# Designing a nanobody against a TIGR03667 family PPOX class F420-dependent oxidoreductase

Target, from a Chloroflexota bacterium: MSDNIHDFEDLIRDSQFAWFTTVRADGQPQPTPVWFIWDGATFVIYSQPQAQKVRNLRANPKVALSFAGDDEGEEYLVVMGHAAIDAQAPAPKDNAAYMAKYSAGIANIDMTPDSFNATFSLAIRITPMRVRGE

Starting nanobody, numbered sequentially along the chain: QVQLVESGGGLVQAGGSLRLSCVVSGSISDDYLLGWYRQAPGKQRELVAAISDSGNTHYVDSVKGRFTISKDNAKKTVYLQMNSLKPEDTADYFCNLLDADLFLKRVWGQGTQVTVSS

Structure prediction before any mutation:
Amino acid sequence: MSDNIHDFEDLIRDSQFAWFTTVRADGQPQPTPVWFIWDGATFVIYSQPQAQKVRNLRANPKVALSFAGDDEGEEYLVVMGHAAIDAQAPAPKDNAAYMAKYSAGIANIDMTPDSFNATFSLAIRITPMRVRGE
Amino acid sequence: QVQLVESGGGLVQAGGSLRLSCVVSGSISDDYLLGWYRQAPGKQRELVAAISDSGNTHYVDSVKGRFTISKDNAKKTVYLQMNSLKPEDTADYFCNLLDADLFLKRVWGQGTQVTVSS
Repeated sequence: MSDNIHDFEDLIRDSQFAWFTTVRADGQPQPTPVWFIWDGATFVIYSQPQAQKVRNLRANPKVALSFAGDDEGEEYLVVMGHAAIDAQAPAPKDNAAYMAKYSAGIANIDMTPDSFNATFSLAIRITPMRVRGE
Repeated sequence: QVQLVESGGGLVQAGGSLRLSCVVSGSISDDYLLGWYRQAPGKQRELVAAISDSGNTHYVDSVKGRFTISKDNAKKTVYLQMNSLKPEDTADYFCNLLDADLFLKRVWGQGTQVTVSS
């Protein structure tokens, strides 16, 4: 088991999605799958501005990201951190790493970079605080 | 299981108007996008317009100013008002739901044909 996120950079890079857990006003954890980019210090995800995950994190910034490296639970990473809206982050279509990773996925959901950008316009930045993985 | 049923297609002369409706049934998530796509003969399906759960809209450039997407939450219905129709708008029009809480899954309607004669 490791508590150093940099030991898991291959798992993070190779994962197509992560489970993003936010907490509803009544205390209920709510995991949803998200696309993401890791820049060596933080994660960025993009969301619709009025999504439930956005409402949750505005009230409670404590969140988790969970990564599975296999179907057996032998390789995994759990990141506990804080989420914030980042108005200074580039839009999705201007995030080169994000477009490189997800352009095929955007096309597969019948969107273009422009329509994706207009829809998933809110950038959420997640700063890791504590990690646990193998 | 979500179902989408379109109506309102038909034959119309260039310059005319049509209003498409799409009735949504079933349970949908808190985080969704409803839209209209079209597919002309021999072409790929393309987005026309989309509306989010919060009412934000998006249009492809070729229909801006002519088409309006709207919804009525009480009737669980999304509409596409199509004005100033052109022969190039001739296509099958499909209602679509994208459920962002279910790993970006899409549900499609059966489609409704719009034919614009010159």

All structures and outcomes here are computed predictions about the interface, not measurements.

## Round 1

Problem: The starting nanobody is the first template, or best design so far. Its Tyr32 (CDR1) hydrogen-bonds through its backbone to target Gln48, and its Leu98 (CDR3) rests against target Phe120. Does changing tyrosine 32 to leucine and leucine 98 to alanine compromise recognition?

Solution: Yes, predicted recognition is compromised, and the template stays. No reliable pose emerges, and either replacement could be responsible.

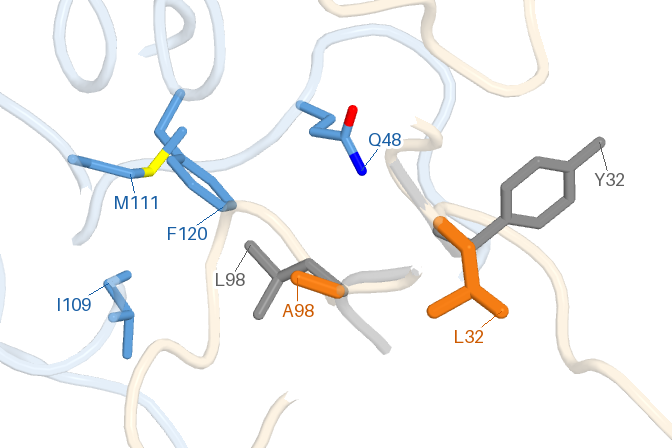
Tyrosine 32 to leucine and leucine 98 to alanine, laid onto the template's pose near Gln48 and Phe120, with old side chains gray, new ones orange and target residues blue. Throughout, dashed lines are the polar contacts of just the one model drawn; the text goes by what most predictions agree on, which may be fewer bonds.

## Round 2

Problem: In CDR2, Ser52 grazes target Gln48 and His58 lies against target Ser115. Does changing serine 52 to alanine and histidine 58 to aspartate leave affinity intact?

Solution: No, predicted affinity drops, and both are discarded. Without a dependable pose, the lost hydroxyl and the added charge cannot be judged separately.

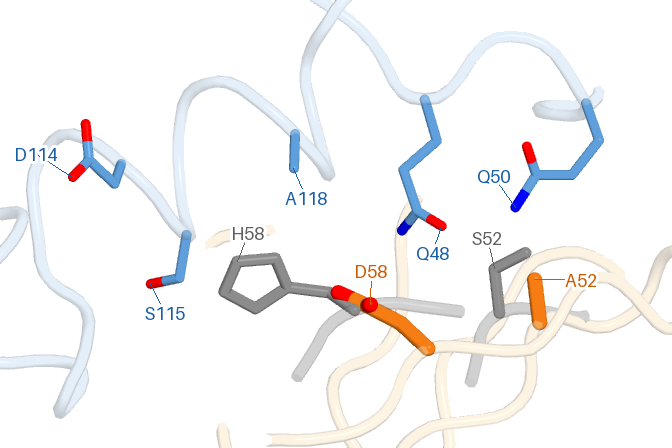
Serine 52 to alanine and histidine 58 to aspartate, near target Gln48 and Ser115.

## Round 3

Problem: Leu104 in CDR3 contacts target Trp35 and Ile109. What would you expect from changing leucine 104 to valine?

Solution: Expect weaker binding, so leucine stays. The pose becomes uncertain, perhaps because the shorter valine cannot reach these hydrophobic partners.

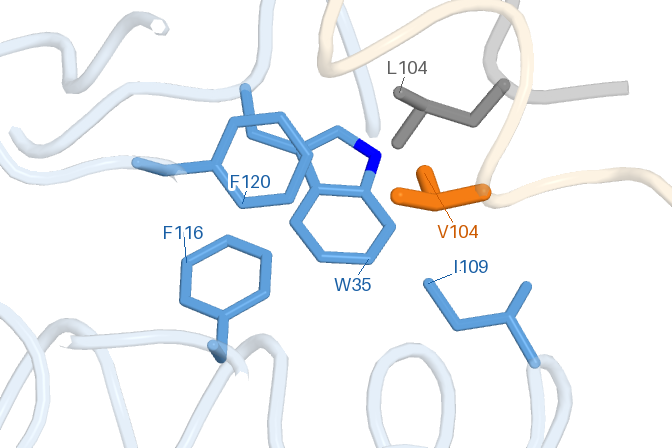
Leucine 104 to valine, near target Trp35 and Ile109.

## Round 4

Problem: Leu33 in CDR1 leans on target Thr119. Does changing leucine 33 to threonine favour binding or disfavour it?

Solution: The prediction disfavours it, and the template stands. No clear binding mode appears. Threonine, smaller and more polar, probably offers too little nonpolar surface.

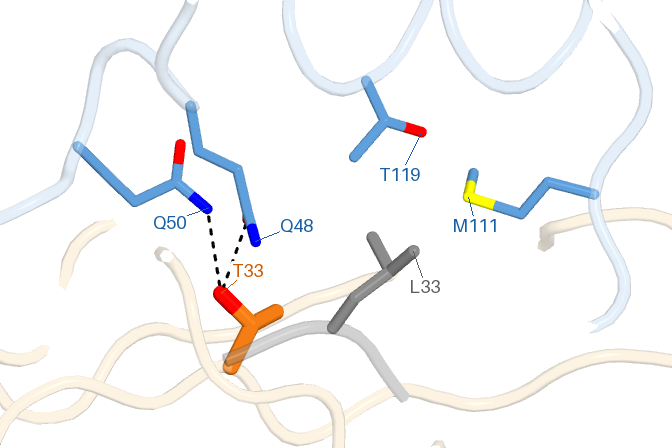
Leucine 33 to threonine, near target Gln48 and Thr119.

## Round 5

Problem: In CDR3, Ala100 brushes target Phe120, while Arg106 lies along target Ile109 and hydrogen-bonds to its backbone. Does changing alanine 100 to valine and arginine 106 to glycine compromise recognition?

Solution: Yes, modelled recognition suffers, and neither is kept. The pose is unresolved. Glycine cannot make arginine's side-chain bond, but valine might also crowd the interface.

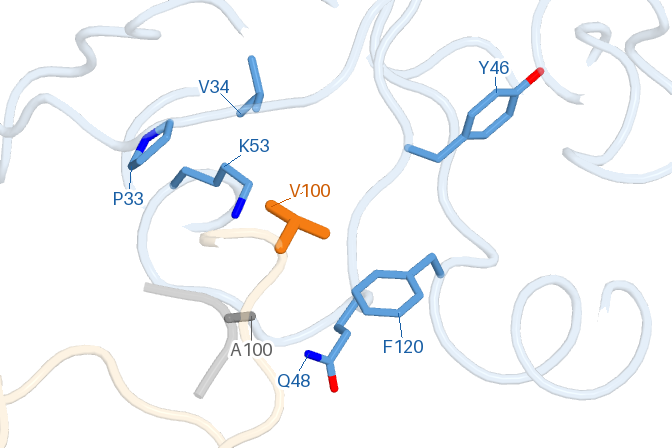
Alanine 100 to valine, near target Pro33 and Phe120.

## Round 6

Problem: Phe103 in CDR3 sits against target Phe17 and Pro33, and Arg106 bonds to the backbone of target Ile109. Does changing phenylalanine 103 to isoleucine and arginine 106 to histidine leave affinity intact?

Solution: No, computed affinity falls, and the template remains. No trustworthy pose results. Losing either the flat ring or arginine's reach could account for that.

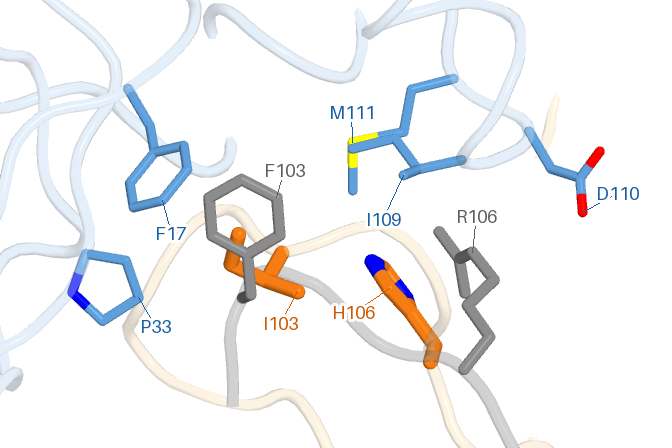
Phenylalanine 103 to isoleucine and arginine 106 to histidine, near target Phe17, Pro33 and Ile109.

## Round 7

Problem: Arg106 offers target Ile109 both surface contact and a hydrogen bond. What would you expect from changing arginine 106 to phenylalanine?

Solution: Expect weaker binding, so arginine stays. The nanobody cannot be placed reliably. Phenylalanine supplies bulk but no side-chain donor, suggesting that the hydrogen bond matters.

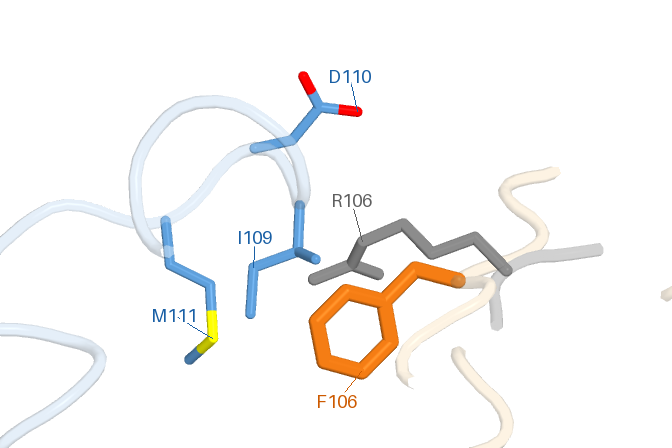
Arginine 106 to phenylalanine, near target Ile109 and Asp110.

## Round 8

Problem: Leu98 meets the ring of target Phe120. Does changing leucine 98 to phenylalanine favour binding or disfavour it?

Solution: It is predicted to disfavour binding and is dropped. No firm pose shows why, but this spot may need leucine's size and shape as well as its hydrophobicity.

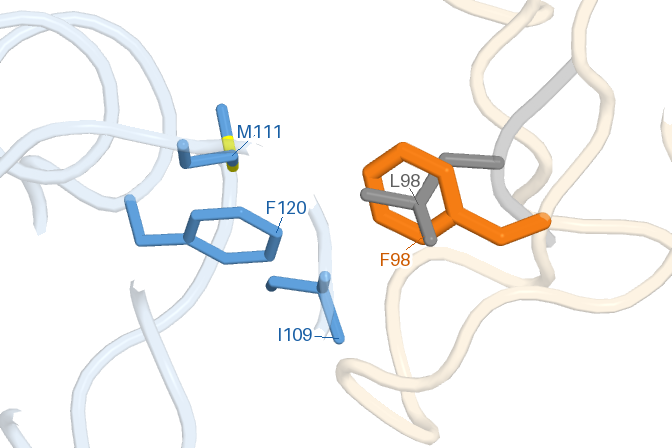
Leucine 98 to phenylalanine, near target Ile109 and Phe120.

## Round 9

Problem: Leu33 makes nonpolar contact with target Thr119. Does changing leucine 33 to glutamate compromise recognition?

Solution: Yes, predicted recognition worsens, and leucine stays. The pose is again doubtful. Together with the threonine result, this suggests that polar groups fit poorly here.

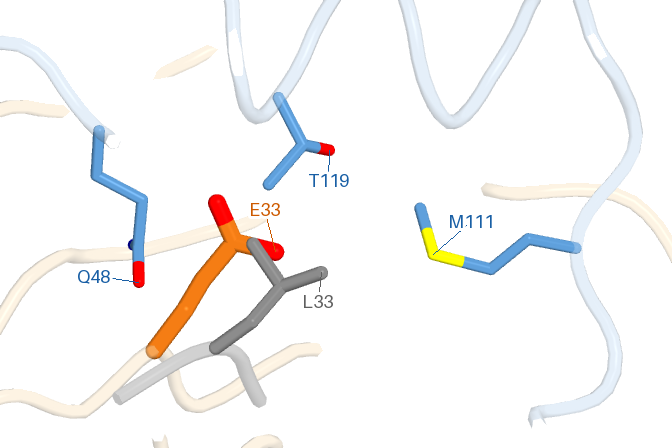
Leucine 33 to glutamate, near target Gln48 and Thr119.

## Round 10

Problem: The ring of Phe103 touches target Phe17 and Pro33. Does changing phenylalanine 103 to aspartate leave affinity intact?

Solution: No, modelled affinity drops, and the template holds. No convincing pose forms, probably because a short, charged side chain cannot cover these nonpolar rings.

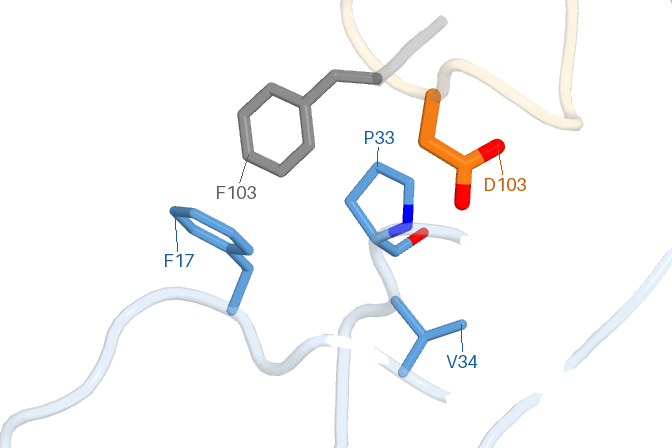
Phenylalanine 103 to aspartate, near target Phe17 and Pro33.

## Round 11

Problem: Ser54 in CDR2 rests against target Gln50. What would you expect from changing serine 54 to glycine?

Solution: Expect much stronger binding, and this variant becomes the template. Gly54 only skims Gln50, but the nanobody's Asp30 gains a hydrogen bond to target Gln30, its Ala100 settles against target Phe120, and its Phe103 reaches target Trp19. Glycine's small size and backbone freedom may let the whole nanobody seat more closely.

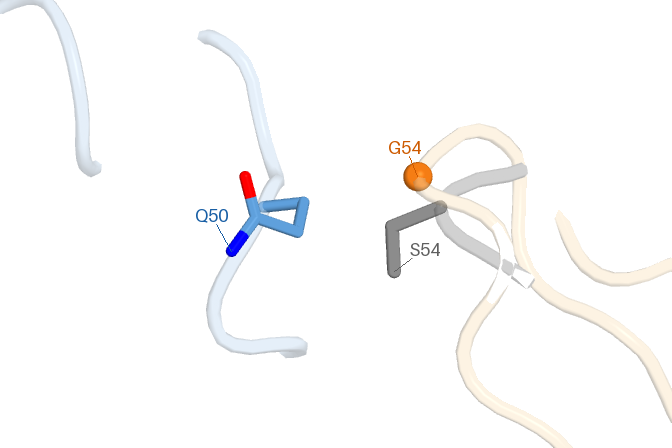
Serine 54 to glycine, beside target Gln50.

## Round 12

Problem: In the new template, Leu33 contacts target Thr119 and Leu98 contacts target Phe120. Does changing leucine 33 to glutamine and leucine 98 to glycine favour binding or disfavour it?

Solution: The prediction strongly disfavours it, and both leucines stay. No reliable pose survives. Losing nonpolar contact is a plausible cause, though the blame cannot be divided.

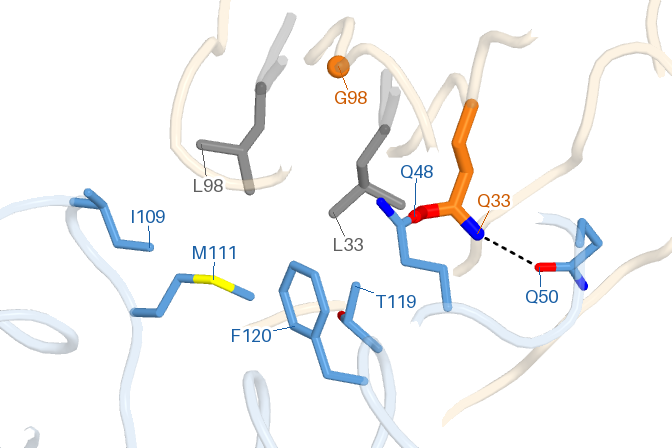
Leucine 33 to glutamine and leucine 98 to glycine, near target Thr119 and Phe120.

## Round 13

Problem: Arg106 still hydrogen-bonds to the backbone of target Ile109. Does changing arginine 106 to glycine, on its own, compromise recognition?

Solution: Yes, predicted recognition is severely compromised, so arginine remains. The pose becomes indeterminate. Glycine, histidine and phenylalanine all lack arginine's long reach with a donor at its tip, which is probably what this position needs.

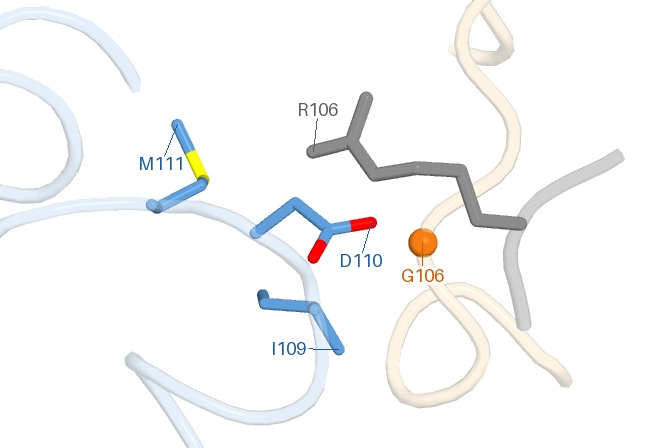
Arginine 106 to glycine, near target Ile109 and Asp110.

## Round 14

Problem: Asp101 in CDR3 touches target Thr32 and forms a salt bridge with target Lys53. Does changing aspartate 101 to tyrosine leave affinity intact?

Solution: No, computed affinity drops sharply, and aspartate stays. Tyr101 keeps the Thr32 contact and hydrogen-bonds to the backbone of target Pro31, but the salt bridge is gone. The nanobody's His58 also leaves target Ser115 and Ala118, and its Ala100 leaves target Phe120. The new bond apparently cannot repay the lost charge pair and looser fit.

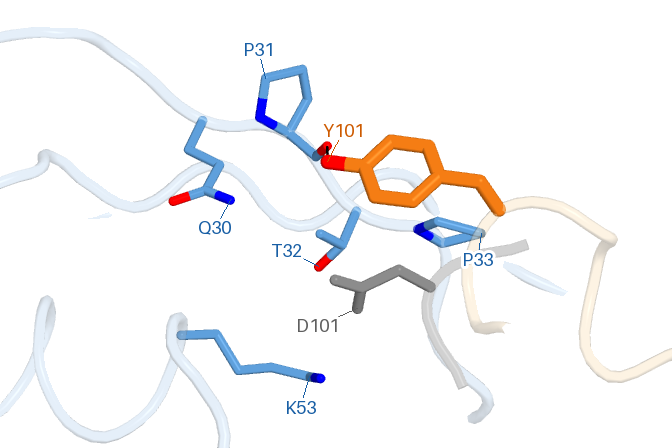
Aspartate 101 to tyrosine, near target Pro31, Thr32 and Lys53.

## Round 15

Problem: Leu104 now contacts target Trp35, Ile109 and Phe120. What would you expect from changing leucine 104 to tryptophan?

Solution: Expect far stronger binding, and this becomes the template. Trp104 keeps all three partners, and its broad ring probably fills the hydrophobic patch better, consistent with the smaller valine faring worse.

Other contacts shift. Leu33 gains target Phe120 as Leu98 loses it, and Tyr37 in the framework bonds to the side chain of target Asp110 instead of its backbone. Asn56 gains a hydrogen bond to the backbone of target Ala118, while His58 loses touch with that alanine.

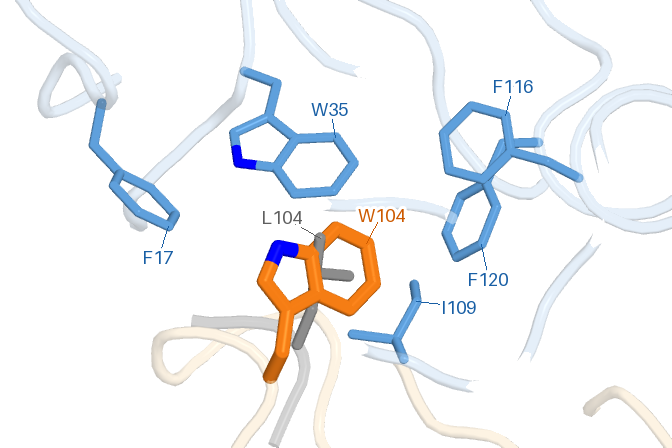
Leucine 104 to tryptophan, among target Trp35, Ile109 and Phe120.

## Round 16

Problem: His58 lies against target Ser115. Does changing histidine 58 to aspartate, on its own, favour binding or disfavour it?

Solution: Neither, it seems: predicted binding is about the same, and the template stays. Asp58 keeps the Ser115 contact, although Arg106 loses a salt bridge with target Asp110. The setback in round 2 may therefore reflect Ala52 or the earlier template.

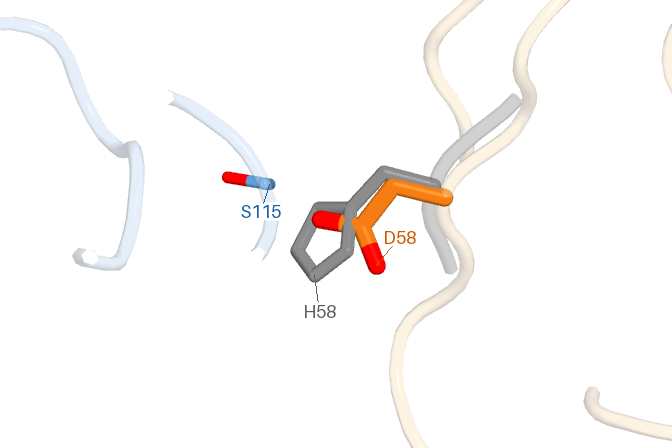
Histidine 58 to aspartate, beside target Ser115.

## Round 17

Problem: Asn56 in CDR2 hydrogen-bonds to the backbone of target Ala118, and His58 touches target Ser115. Does changing asparagine 56 to valine and histidine 58 to aspartate compromise recognition?

Solution: No, predicted recognition improves, and both replacements are kept. Val56 trades the hydrogen bond for nonpolar contact with Ala118, and Asp58 still meets Ser115. Since Asp58 alone changes little, valine probably supplies the gain, perhaps because it sheds water more easily than asparagine.

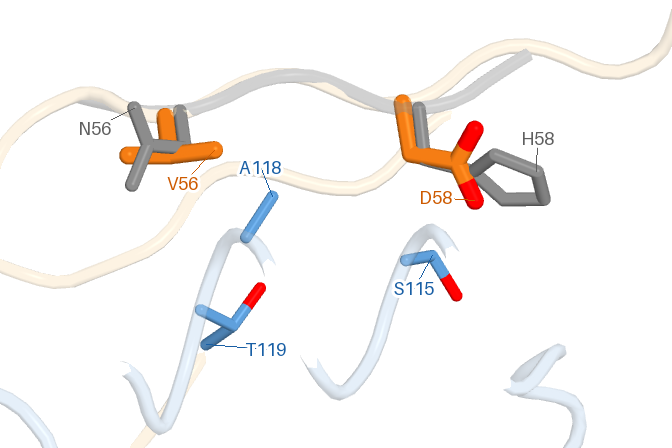
Asparagine 56 to valine and histidine 58 to aspartate, near target Ser115 and Ala118.

## What this target wants

The best design comes from round 17 and carries Gly54, Val56, Asp58 and Trp104. It has a confidently modelled interface and is predicted to bind far better than the starting nanobody.

Final sequence: QVQLVESGGGLVQAGGSLRLSCVVSGSISDDYLLGWYRQAPGKQRELVAAISDGGVTDYVDSVKGRFTISKDNAKKTVYLQMNSLKPEDTADYFCNLLDADLFWKRVWGQGTQVTVSS

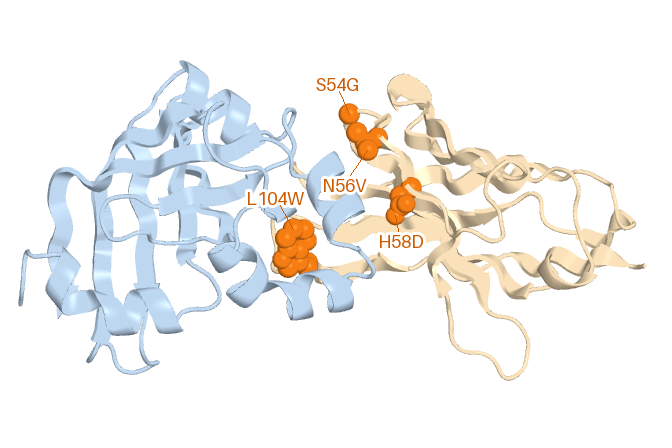
The final complex, with the target pale blue, the nanobody pale orange and side chains that differ from the start as orange spheres.

The predictions favour aromatic bulk in CDR3: Trp104 against target Phe17, Trp35, Ile109, Phe116 and Phe120, and Phe103 against target Phe17, Trp19 and Pro33. They favour leucines at nanobody positions 33 and 98, which in the final design meet target Phe120 and Ile109, respectively.

Among polar contacts, they favour Asp101 paired with target Lys53, and Arg106 reaching the backbone of target Ile109. The nanobody's Asp30 and Asp31 also form salt bridges, with target Arg24 and Lys53, though neither is varied here. In CDR2, the predictions prefer glycine at 54 and probably a small hydrophobic side chain at 56, while 58 accepts histidine or aspartate.

They argue against shrinking 104, putting polar groups at 33, putting aspartate at 103 or phenylalanine at 98, and giving up either Asp101 or Arg106.